Engineer: A loop proline lies in the target's binding site, with both binder helices resting against it. The target is the RNA 2',3'-cyclic phosphodiesterase from Psychrilyobacter, and the binder is a 63-residue minibinder.

Target: MESENKKDLYFIGILPPENLLAEIKKFKKACMKKFNSKRALRLPAHITLVSPFHSEEEKIISLKSALKETLKKDIAVVLNGFSYFGKRVIYIAVEENKELLRLKKNVDDEISKEHKIKSKEADFIPHITIASKDLTEENFTLAWEYFKDIEYKKKFKAEKIIIFKLKDSGWEKFISL

Starting binder: MPTVEDIEDALFDLYIEFMAARARARRNGSPADVEKLLEELYAEFRKQAADFLEEYRELKRRQ

Computed backbone of the complex, before any changes:
Amino acid sequence: MESENKKDLYFIGILPPENLLAEIKKFKKACMKKFNSKRALRLPAHITLVSPFHSEEEKIISLKSALKETLKKDIAVVLNGFSYFGKRVIYIAVEENKELLRLKKNVDDEISKEHKIKSKEADFIPHITIASKDLTEENFTLAWEYFKDIEYKKKFKAEKIIIFKLKDSGWEKFISL
Amino acid sequence: MPTVEDIEDALFDLYIEFMAARARARRNGSPADVEKLLEELYAEFRKQAADFLEEYRELKRRQ
């Protein structure tokens, strides 16, 4: 049973379109070059719907249809400026969006059927992280002064949910829905 | 197999989720309700993080 119960790491998110991915990558590179924080570059820009969790691959594949149904129509997402959590995370802010909150809740509900993820009322602040784990408190102060007044307002349609799987090479897209 | 750094990243992602939930609770709640909600949010974070912490300890034992 040991090999049958092998679990890998997955997370679920939404990606902006390619043109915004390129723009946001420039912000992440600025964090690397100016503030010595490069860890966010390991992934393309994304809004996390479900943080990393363990699962068997077969269970992830079995969720495809149900997860596809959680995003039956496109959601207009607005990115607007920069914000932070604590003194460790700088992110691109997402404007309040009831449809995105509903999507998060519905995705959580589907995942919770097979996994230990509590799904209640979503206390969800959608965001796109550009600097995090390897951002020191000192460099956070400098980075926040750099980003706080930069105007960045963009709109895109969220059309797909992406499931990422952790491989030896890092996180890779596993399923696009 | 996840590396030690992969597990540390996952733990930090859970911590970000906790920070986001805490920020929303503080923005929307009364002081008394917020205190109780923060206790619940922290308990949930600890619960989710426990699986990753156990995995972290197992990976360290192999080294």

Analyst: That proline is the target's Pro52. Every structure and outcome here is computed, and none is measured. Each trial makes swaps in the binder and is compared with the template, the best design so far.

Engineer: Estimate whether Met19Phe+Ala23Trp improves, impairs or maintains binding.

Analyst: It likely impairs it. Both positions are on the first helix. Phe19 meets the target's Phe85 as methionine does, and Trp23 leans on the target's Ile125, which alanine only grazes. However, the target's Lys133 trades its salt bridges with binder Glu8 and Asp9 for one with Asp13, so the added bulk may shift the helix.

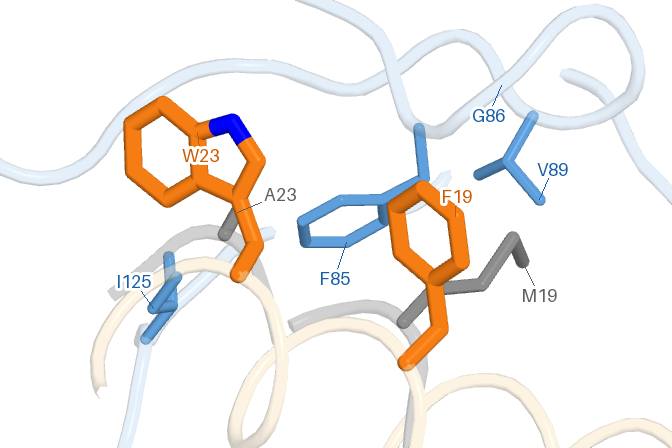
Met19Phe+Ala23Trp near Phe85 and Ile125, with old side chains gray, new ones orange and target residues blue. In every panel, a dashed line is a polar contact in that particular model; the description keeps to bonds found in a majority of the models.

Engineer: What would you expect from Pro2Leu+Ala10Phe?

Analyst: Expect much weaker binding. In the template, Pro2 in the opening loop touches the target's Leu9 and Leu166, and Ala10 sits against its Pro52. The variant cannot be placed reliably. A phenyl ring may not fit where a methyl does, but either swap could be responsible.

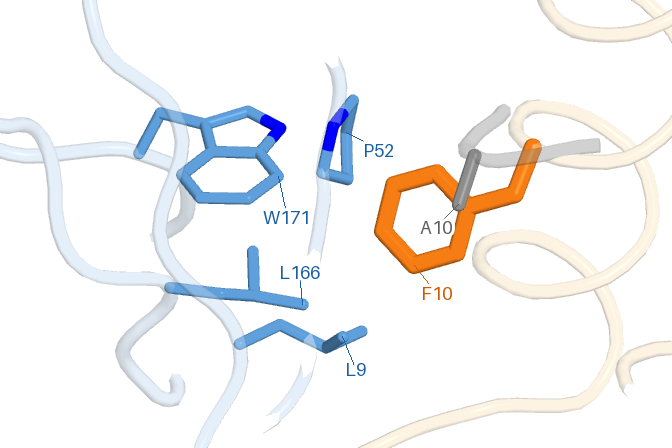
Ala10Phe beside the target's Leu9, Pro52 and Leu166.

Engineer: Does binding survive Asp6Glu+Glu55Arg intact?

Analyst: No, it is predicted to weaken sharply. Asp6 normally lies against the target's Leu166, while Glu55, on the second helix, hydrogen-bonds to the target's His54. Lengthening one acid and reversing the other's charge leaves no trustworthy arrangement to inspect.

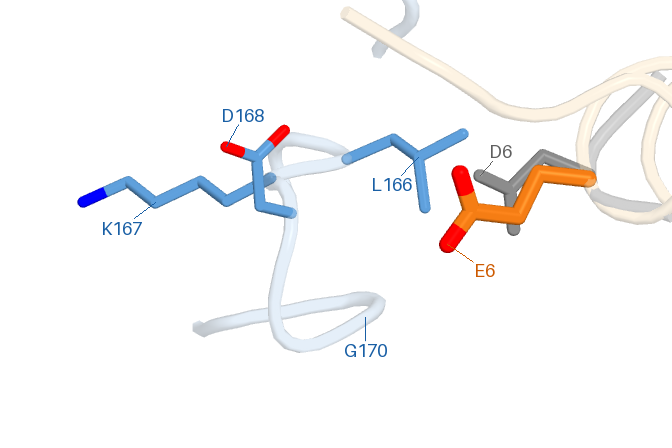
Asp6Glu near the target's Leu166 and Asp168.

Engineer: Would dropping Leu14His+Ile16Tyr from the panel mean missing a better binder?

Analyst: No, drop it; predicted binding declines steeply. Leu14 only brushes the target's Ser51, but Ile16 nestles against its Phe85 and Val89. Tyrosine may be too large for that greasy patch, though the complex is too uncertain to show this.

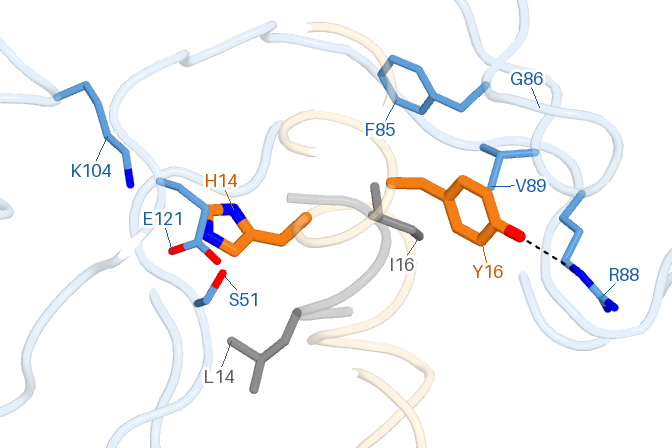
Leu14His+Ile16Tyr with the target's Ser51, Phe85 and Val89.

Engineer: Can you tell me whether Ala21Gly+Glu55Asp damages the interface?

Analyst: Yes, binding likely suffers. Asp55 keeps the hydrogen bond to the target's His54, and the binder gains polar contacts with the target's Lys120. Gly21, though, gives up most of alanine's contact with the target's Asp123, and glycine may also loosen the helix.

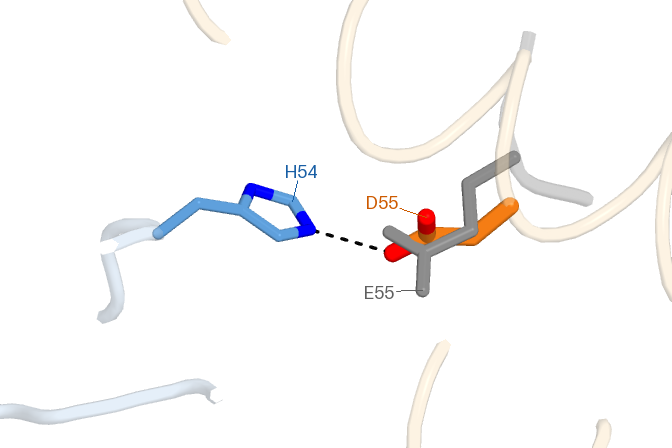
Glu55Asp beside the target's His54.

Engineer: Compared with the template, does Phe12Val+Ser30Gly improve binding?

Analyst: No, computed binding falls a long way. Phe12, on the first helix, spans the target's Arg88, Val89, Ser132 and Lys133. Valine reaches only Lys133, which loses its bridges to binder Glu8 and Asp9 and pairs with Asp13. Loop position 30 stays off the interface, so I suspect the contacts lost at 12, with nothing polar to replace them.

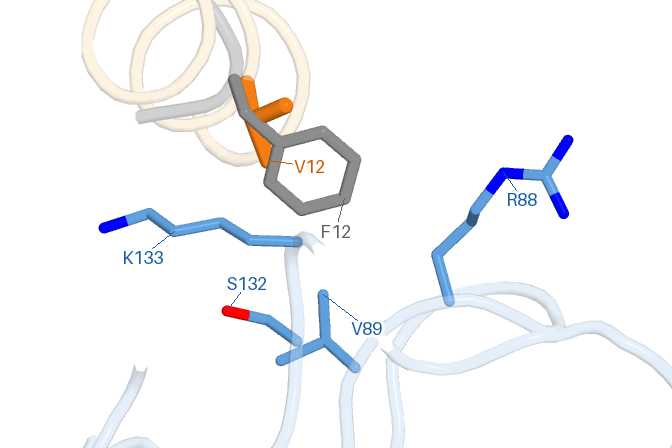
Phe12Val among the target's Arg88, Val89, Ser132 and Lys133.

Engineer: What is your estimate for Phe12Leu+Glu55Lys?

Analyst: It likely impairs binding severely. The swaps remove the broad ring at 12 and the acid that bonds to the target's His54. No dependable complex emerges, so I cannot divide the blame.

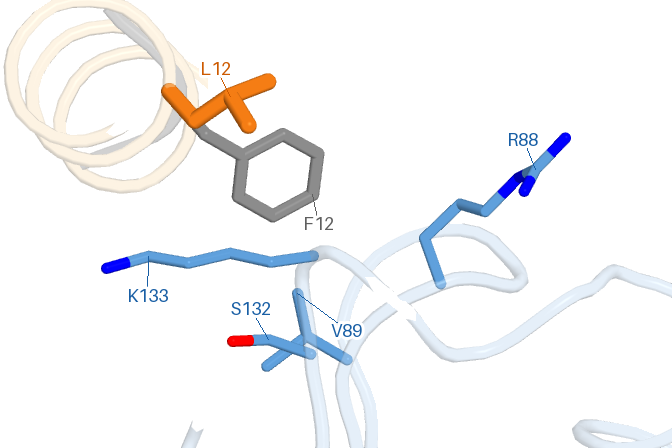
Phe12Leu with the target's Arg88, Val89, Ser132 and Lys133.

Engineer: What should I expect with Arg24Lys+Glu55Leu?

Analyst: Expect far weaker binding. At the far end of the first helix, Lys24 exchanges arginine's salt bridge with the target's Glu96 for hydrogen bonds to the target backbone at Ala122 and Phe124. Leu55 touches the target's His54 but cannot hydrogen-bond to it. Either loss might matter.

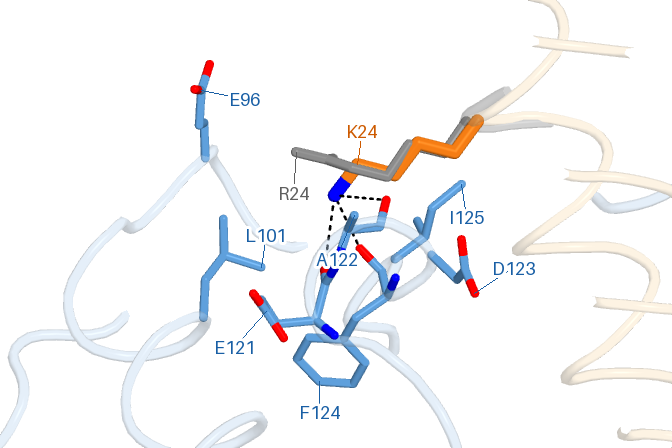
Arg24Lys near the target's Glu96, Ala122 and Phe124.

Engineer: Does binding come through Arg24Phe+Glu55Asn intact?

Analyst: No, it weakens greatly in the prediction. Phe24 lies along the target's Ala122, Asp123 and Ile125 but cannot bridge to its Glu96. Asn55 meets the target's His54 without the hydrogen bond, and binder Phe52 slips off target Pro52. Nonpolar contact seems a poor replacement for those polar links.

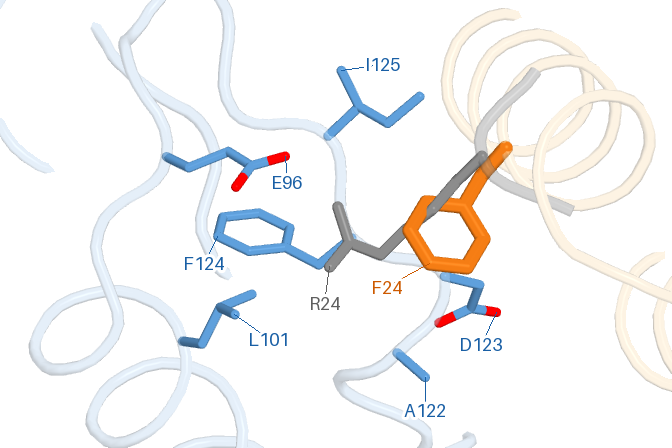
Arg24Phe near the target's Glu96, Asp123 and Ile125.

Engineer: Would dropping Leu14Ile+Arg24Lys mean missing a better binder?

Analyst: Yes, keep it; it is predicted to bind better and becomes the template. Ile14 skims the target's Pro52 as well as Ser51. Lys24 again trades the target's Glu96 for the backbone of Ala122 and Phe124, whose carbonyls suit an ammonium group. This points to Glu55Leu as the problem in lysine's earlier pairing, though neither swap here earns the credit alone.

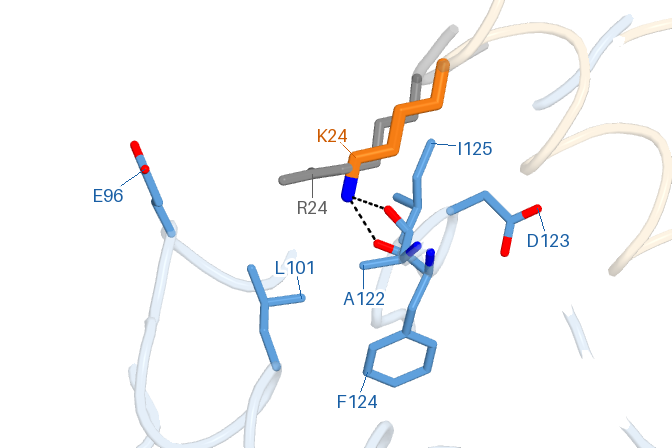
Arg24Lys with the target's Glu96, Ala122, Asp123 and Phe124.

Engineer: Does Leu37Tyr+Phe52Trp damage the interface?

Analyst: Yes, binding likely suffers badly. Both are on the second helix. Tyr37 gains a hydrogen bond to the target's Asp123, where leucine has no lasting contact. Trp52 retains the target's Leu9 and His54 but loses its Pro52, suggesting that the larger ring sits less snugly.

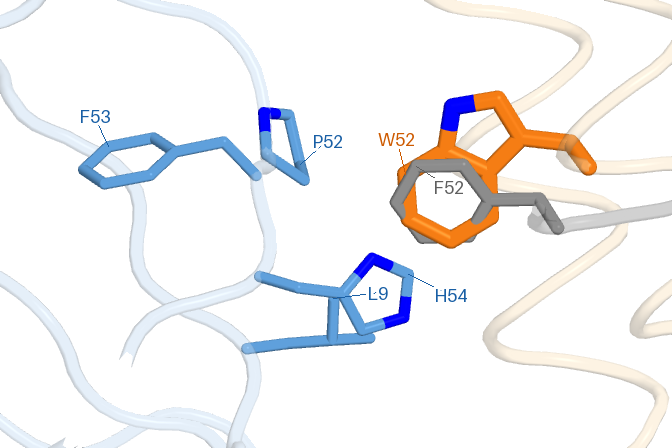
Phe52Trp beside the target's Leu9, Pro52 and His54.

Engineer: Is the Asp9Gln+Asp51Thr version an improvement on the template?

Analyst: No, modelled binding declines sharply. Asp9 forms salt bridges with the target's Arg39, Arg42 and Lys133, and neutral glutamine replaces them with a hydrogen bond to Arg39. Thr51 sits closer against the target's His54, but that probably cannot repay the lost charge pairing.

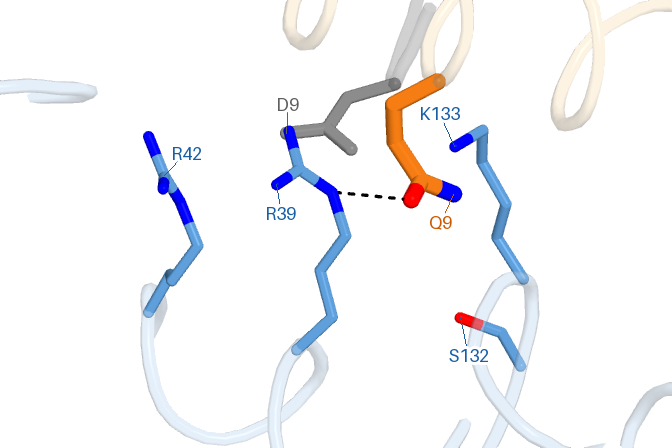
Asp9Gln facing the target's Arg39, Arg42 and Lys133.

Engineer: Estimate the effect of Glu17Met+Glu55Arg.

Analyst: It likely impairs binding. Met17, midway along the first helix, touches the target's Phe124 instead of hydrogen-bonding to its Ser51. Arg55 hardly reaches the target's His54. Each swap gives up a hydrogen bond, which may explain the decline.

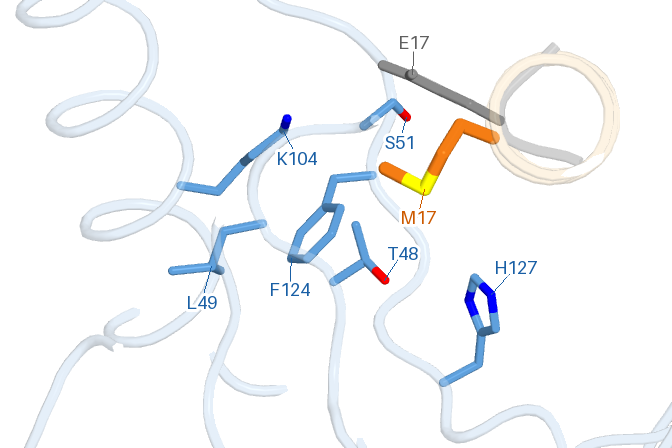
Glu17Met near the target's Ser51, Phe124 and His127.

Engineer: What would you expect if I applied Asp9Gln+Ala10Tyr?

Analyst: Expect much weaker binding. This removes the acid from the target's basic cluster and puts a large ring where alanine meets its Pro52. Both are plausible causes, but the binder's placement is too uncertain to check.

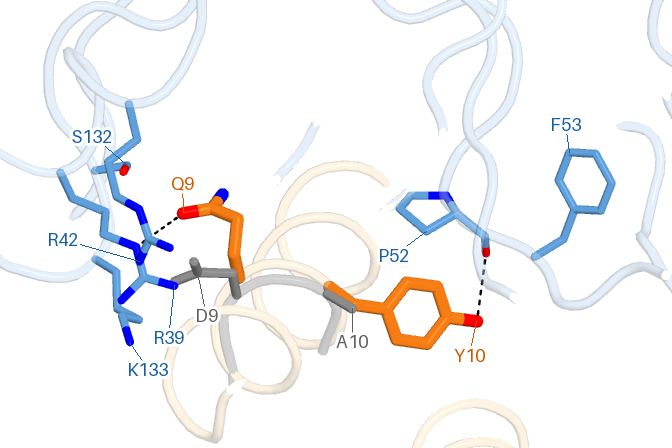
Asp9Gln+Ala10Tyr near the target's Arg39, Arg42, Pro52 and Lys133.

Engineer: Does binding survive Met1Gly+Leu37Arg?

Analyst: Yes, and it is predicted to improve, so both swaps join the template. Gly1 loses methionine's backbone hydrogen bond to the target's Asp168. Arg37 reaches from a previously idle position to form a salt bridge with the target's Asp123. That bridge is the likelier benefit, although it is not isolated.

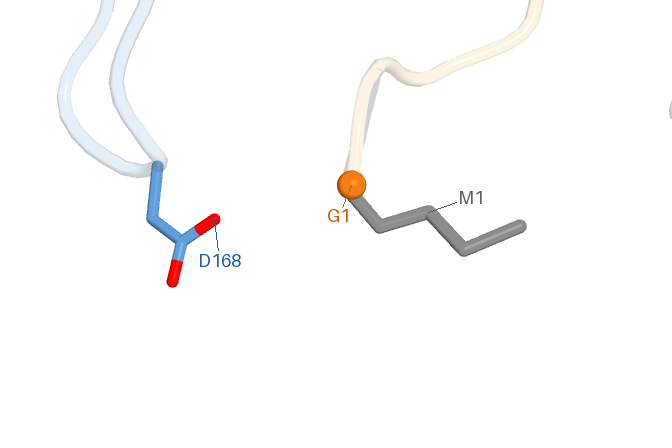
Met1Gly beside the target's Asp168.

Engineer: If I drop Phe12Asp+Asp13Met, do I miss a better binder?

Analyst: Yes, keep it; computed binding is better, and this is the new template. Asp12 replaces the ring's broad contact with a salt bridge to the target's Arg88 and a hydrogen bond to its Ser132, which valine and leucine cannot offer. Met13 extends beyond the target's Pro52 to its Phe11 and Leu43. Each side chain seems to match its surroundings, apparently outweighing the lost salt bridges from binder Glu5 to target Arg39 and binder Asp9 to target Lys133. Binder Glu17 also lets go of target Ser51.

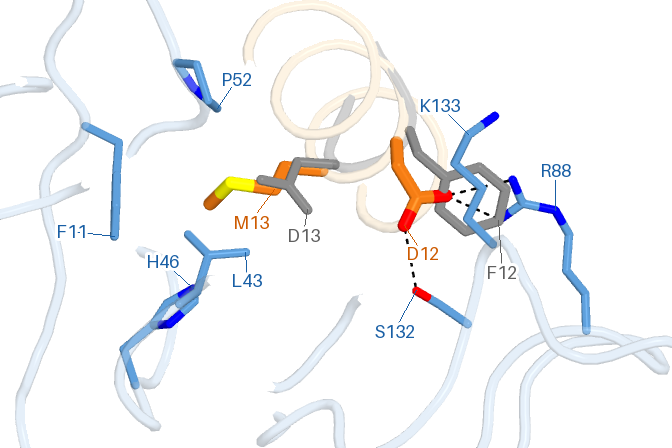
Phe12Asp+Asp13Met with the target's Phe11, Leu43, Pro52, Arg88 and Ser132.

Engineer: Would Ala10Ser+Glu17Leu damage the interface?

Analyst: Yes, binding likely suffers greatly. Ser10 stays against the target's Pro52 and adds a hydrogen bond to its Trp171. But Glu17 in this template touches the target's Thr48 and bonds to its His127, and leucine abandons both for Lys120. As with methionine, losing the polar group at 17 may be costly.

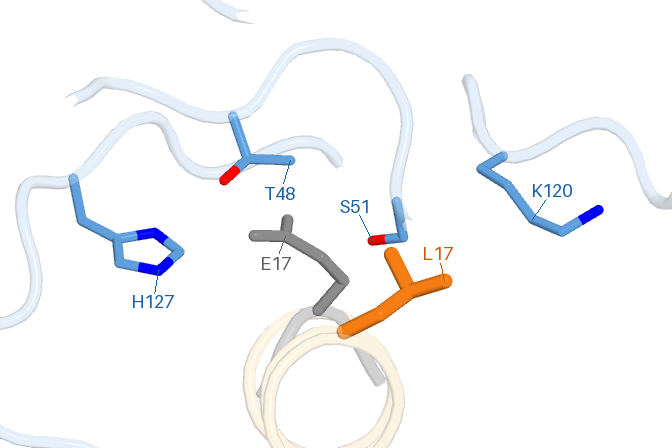
Glu17Leu near the target's Thr48, Lys120 and His127.

Engineer: Does Met13Lys+Leu41Lys bind better than the template?

Analyst: No, predicted binding declines. Lys13 keeps the target's Phe11 and Pro52 and hydrogen-bonds to its His46 and Thr48, but loses Leu43. Burying a charge there may cost more than those bonds return. On the second helix, Lys41 loses leucine's faint contact with the target's Asp123.

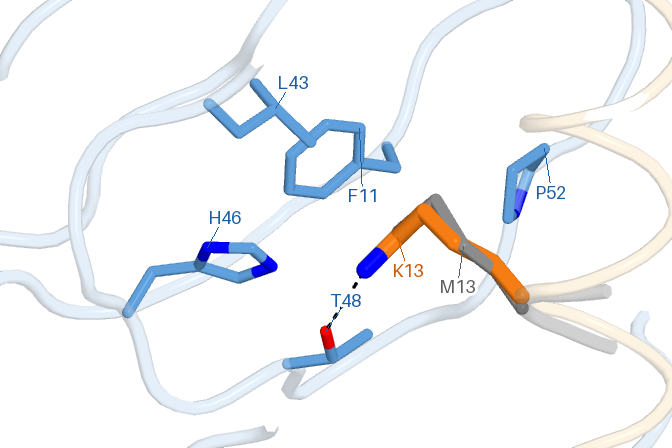
Met13Lys among the target's Phe11, Leu43, His46, Thr48 and Pro52.

Engineer: Estimate whether Tyr15Glu+Glu55Leu helps, harms or maintains binding.

Analyst: It likely harms it. Glu15 forms a salt bridge with the target's Arg88, where tyrosine lays its ring, but Leu55 loses the target's His54 altogether. Binder Asp12 already pairs with Arg88, so another acid may add little.

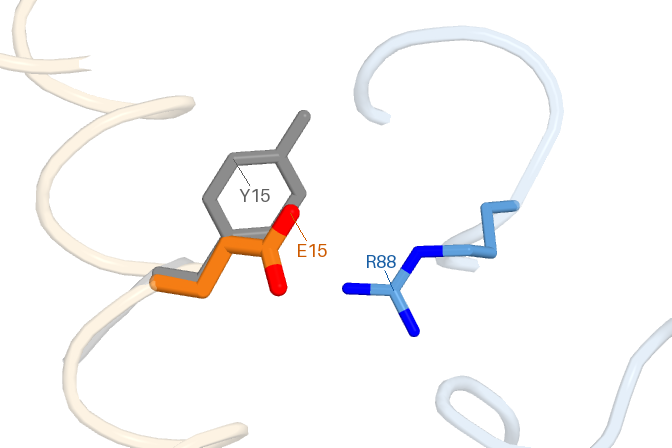
Tyr15Glu beside the target's Arg88.

Engineer: Which design is best overall?

Analyst: The one carrying Met1Gly+Phe12Asp+Asp13Met+Leu14Ile+Arg24Lys+Leu37Arg. It is predicted to bind far better than the start, with a confidently modelled interface.

Final binder: GPTVEDIEDALDMIYIEFMAARAKARRNGSPADVEKRLEELYAEFRKQAADFLEEYRELKRRQ

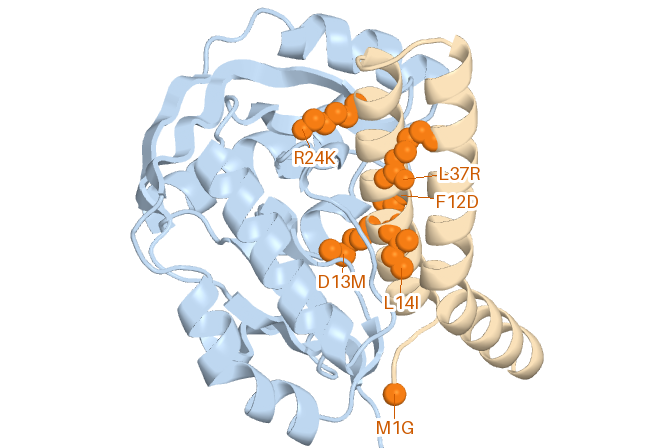
The final complex, with the target pale blue, the binder pale orange and side chains that differ from the start as orange spheres.

Engineer: So what does this target want from a binder?

Analyst: The predictions favor acids at binder positions 6, 8, 9 and 12, facing the target's Arg39, Arg42 and Arg88. They favor a nonpolar middle, with small Ala10, flexible Met13 and Phe52 around the target's Pro52, and Ile16 and Met19 against its Phe85 and Val89. Glutamates at binder 17 and 55 bond to the target's His127 and His54, while binder Lys24 and Arg37 hold the target stretch around Asp123.

They disfavor bulkier rings at binder 10, 16 and 52, smaller nonpolar residues in place of the ring at 12, lysine at 13, and losing the acid at 9, 17 or 55. Because the swaps come in pairs, each of these preferences is an inference.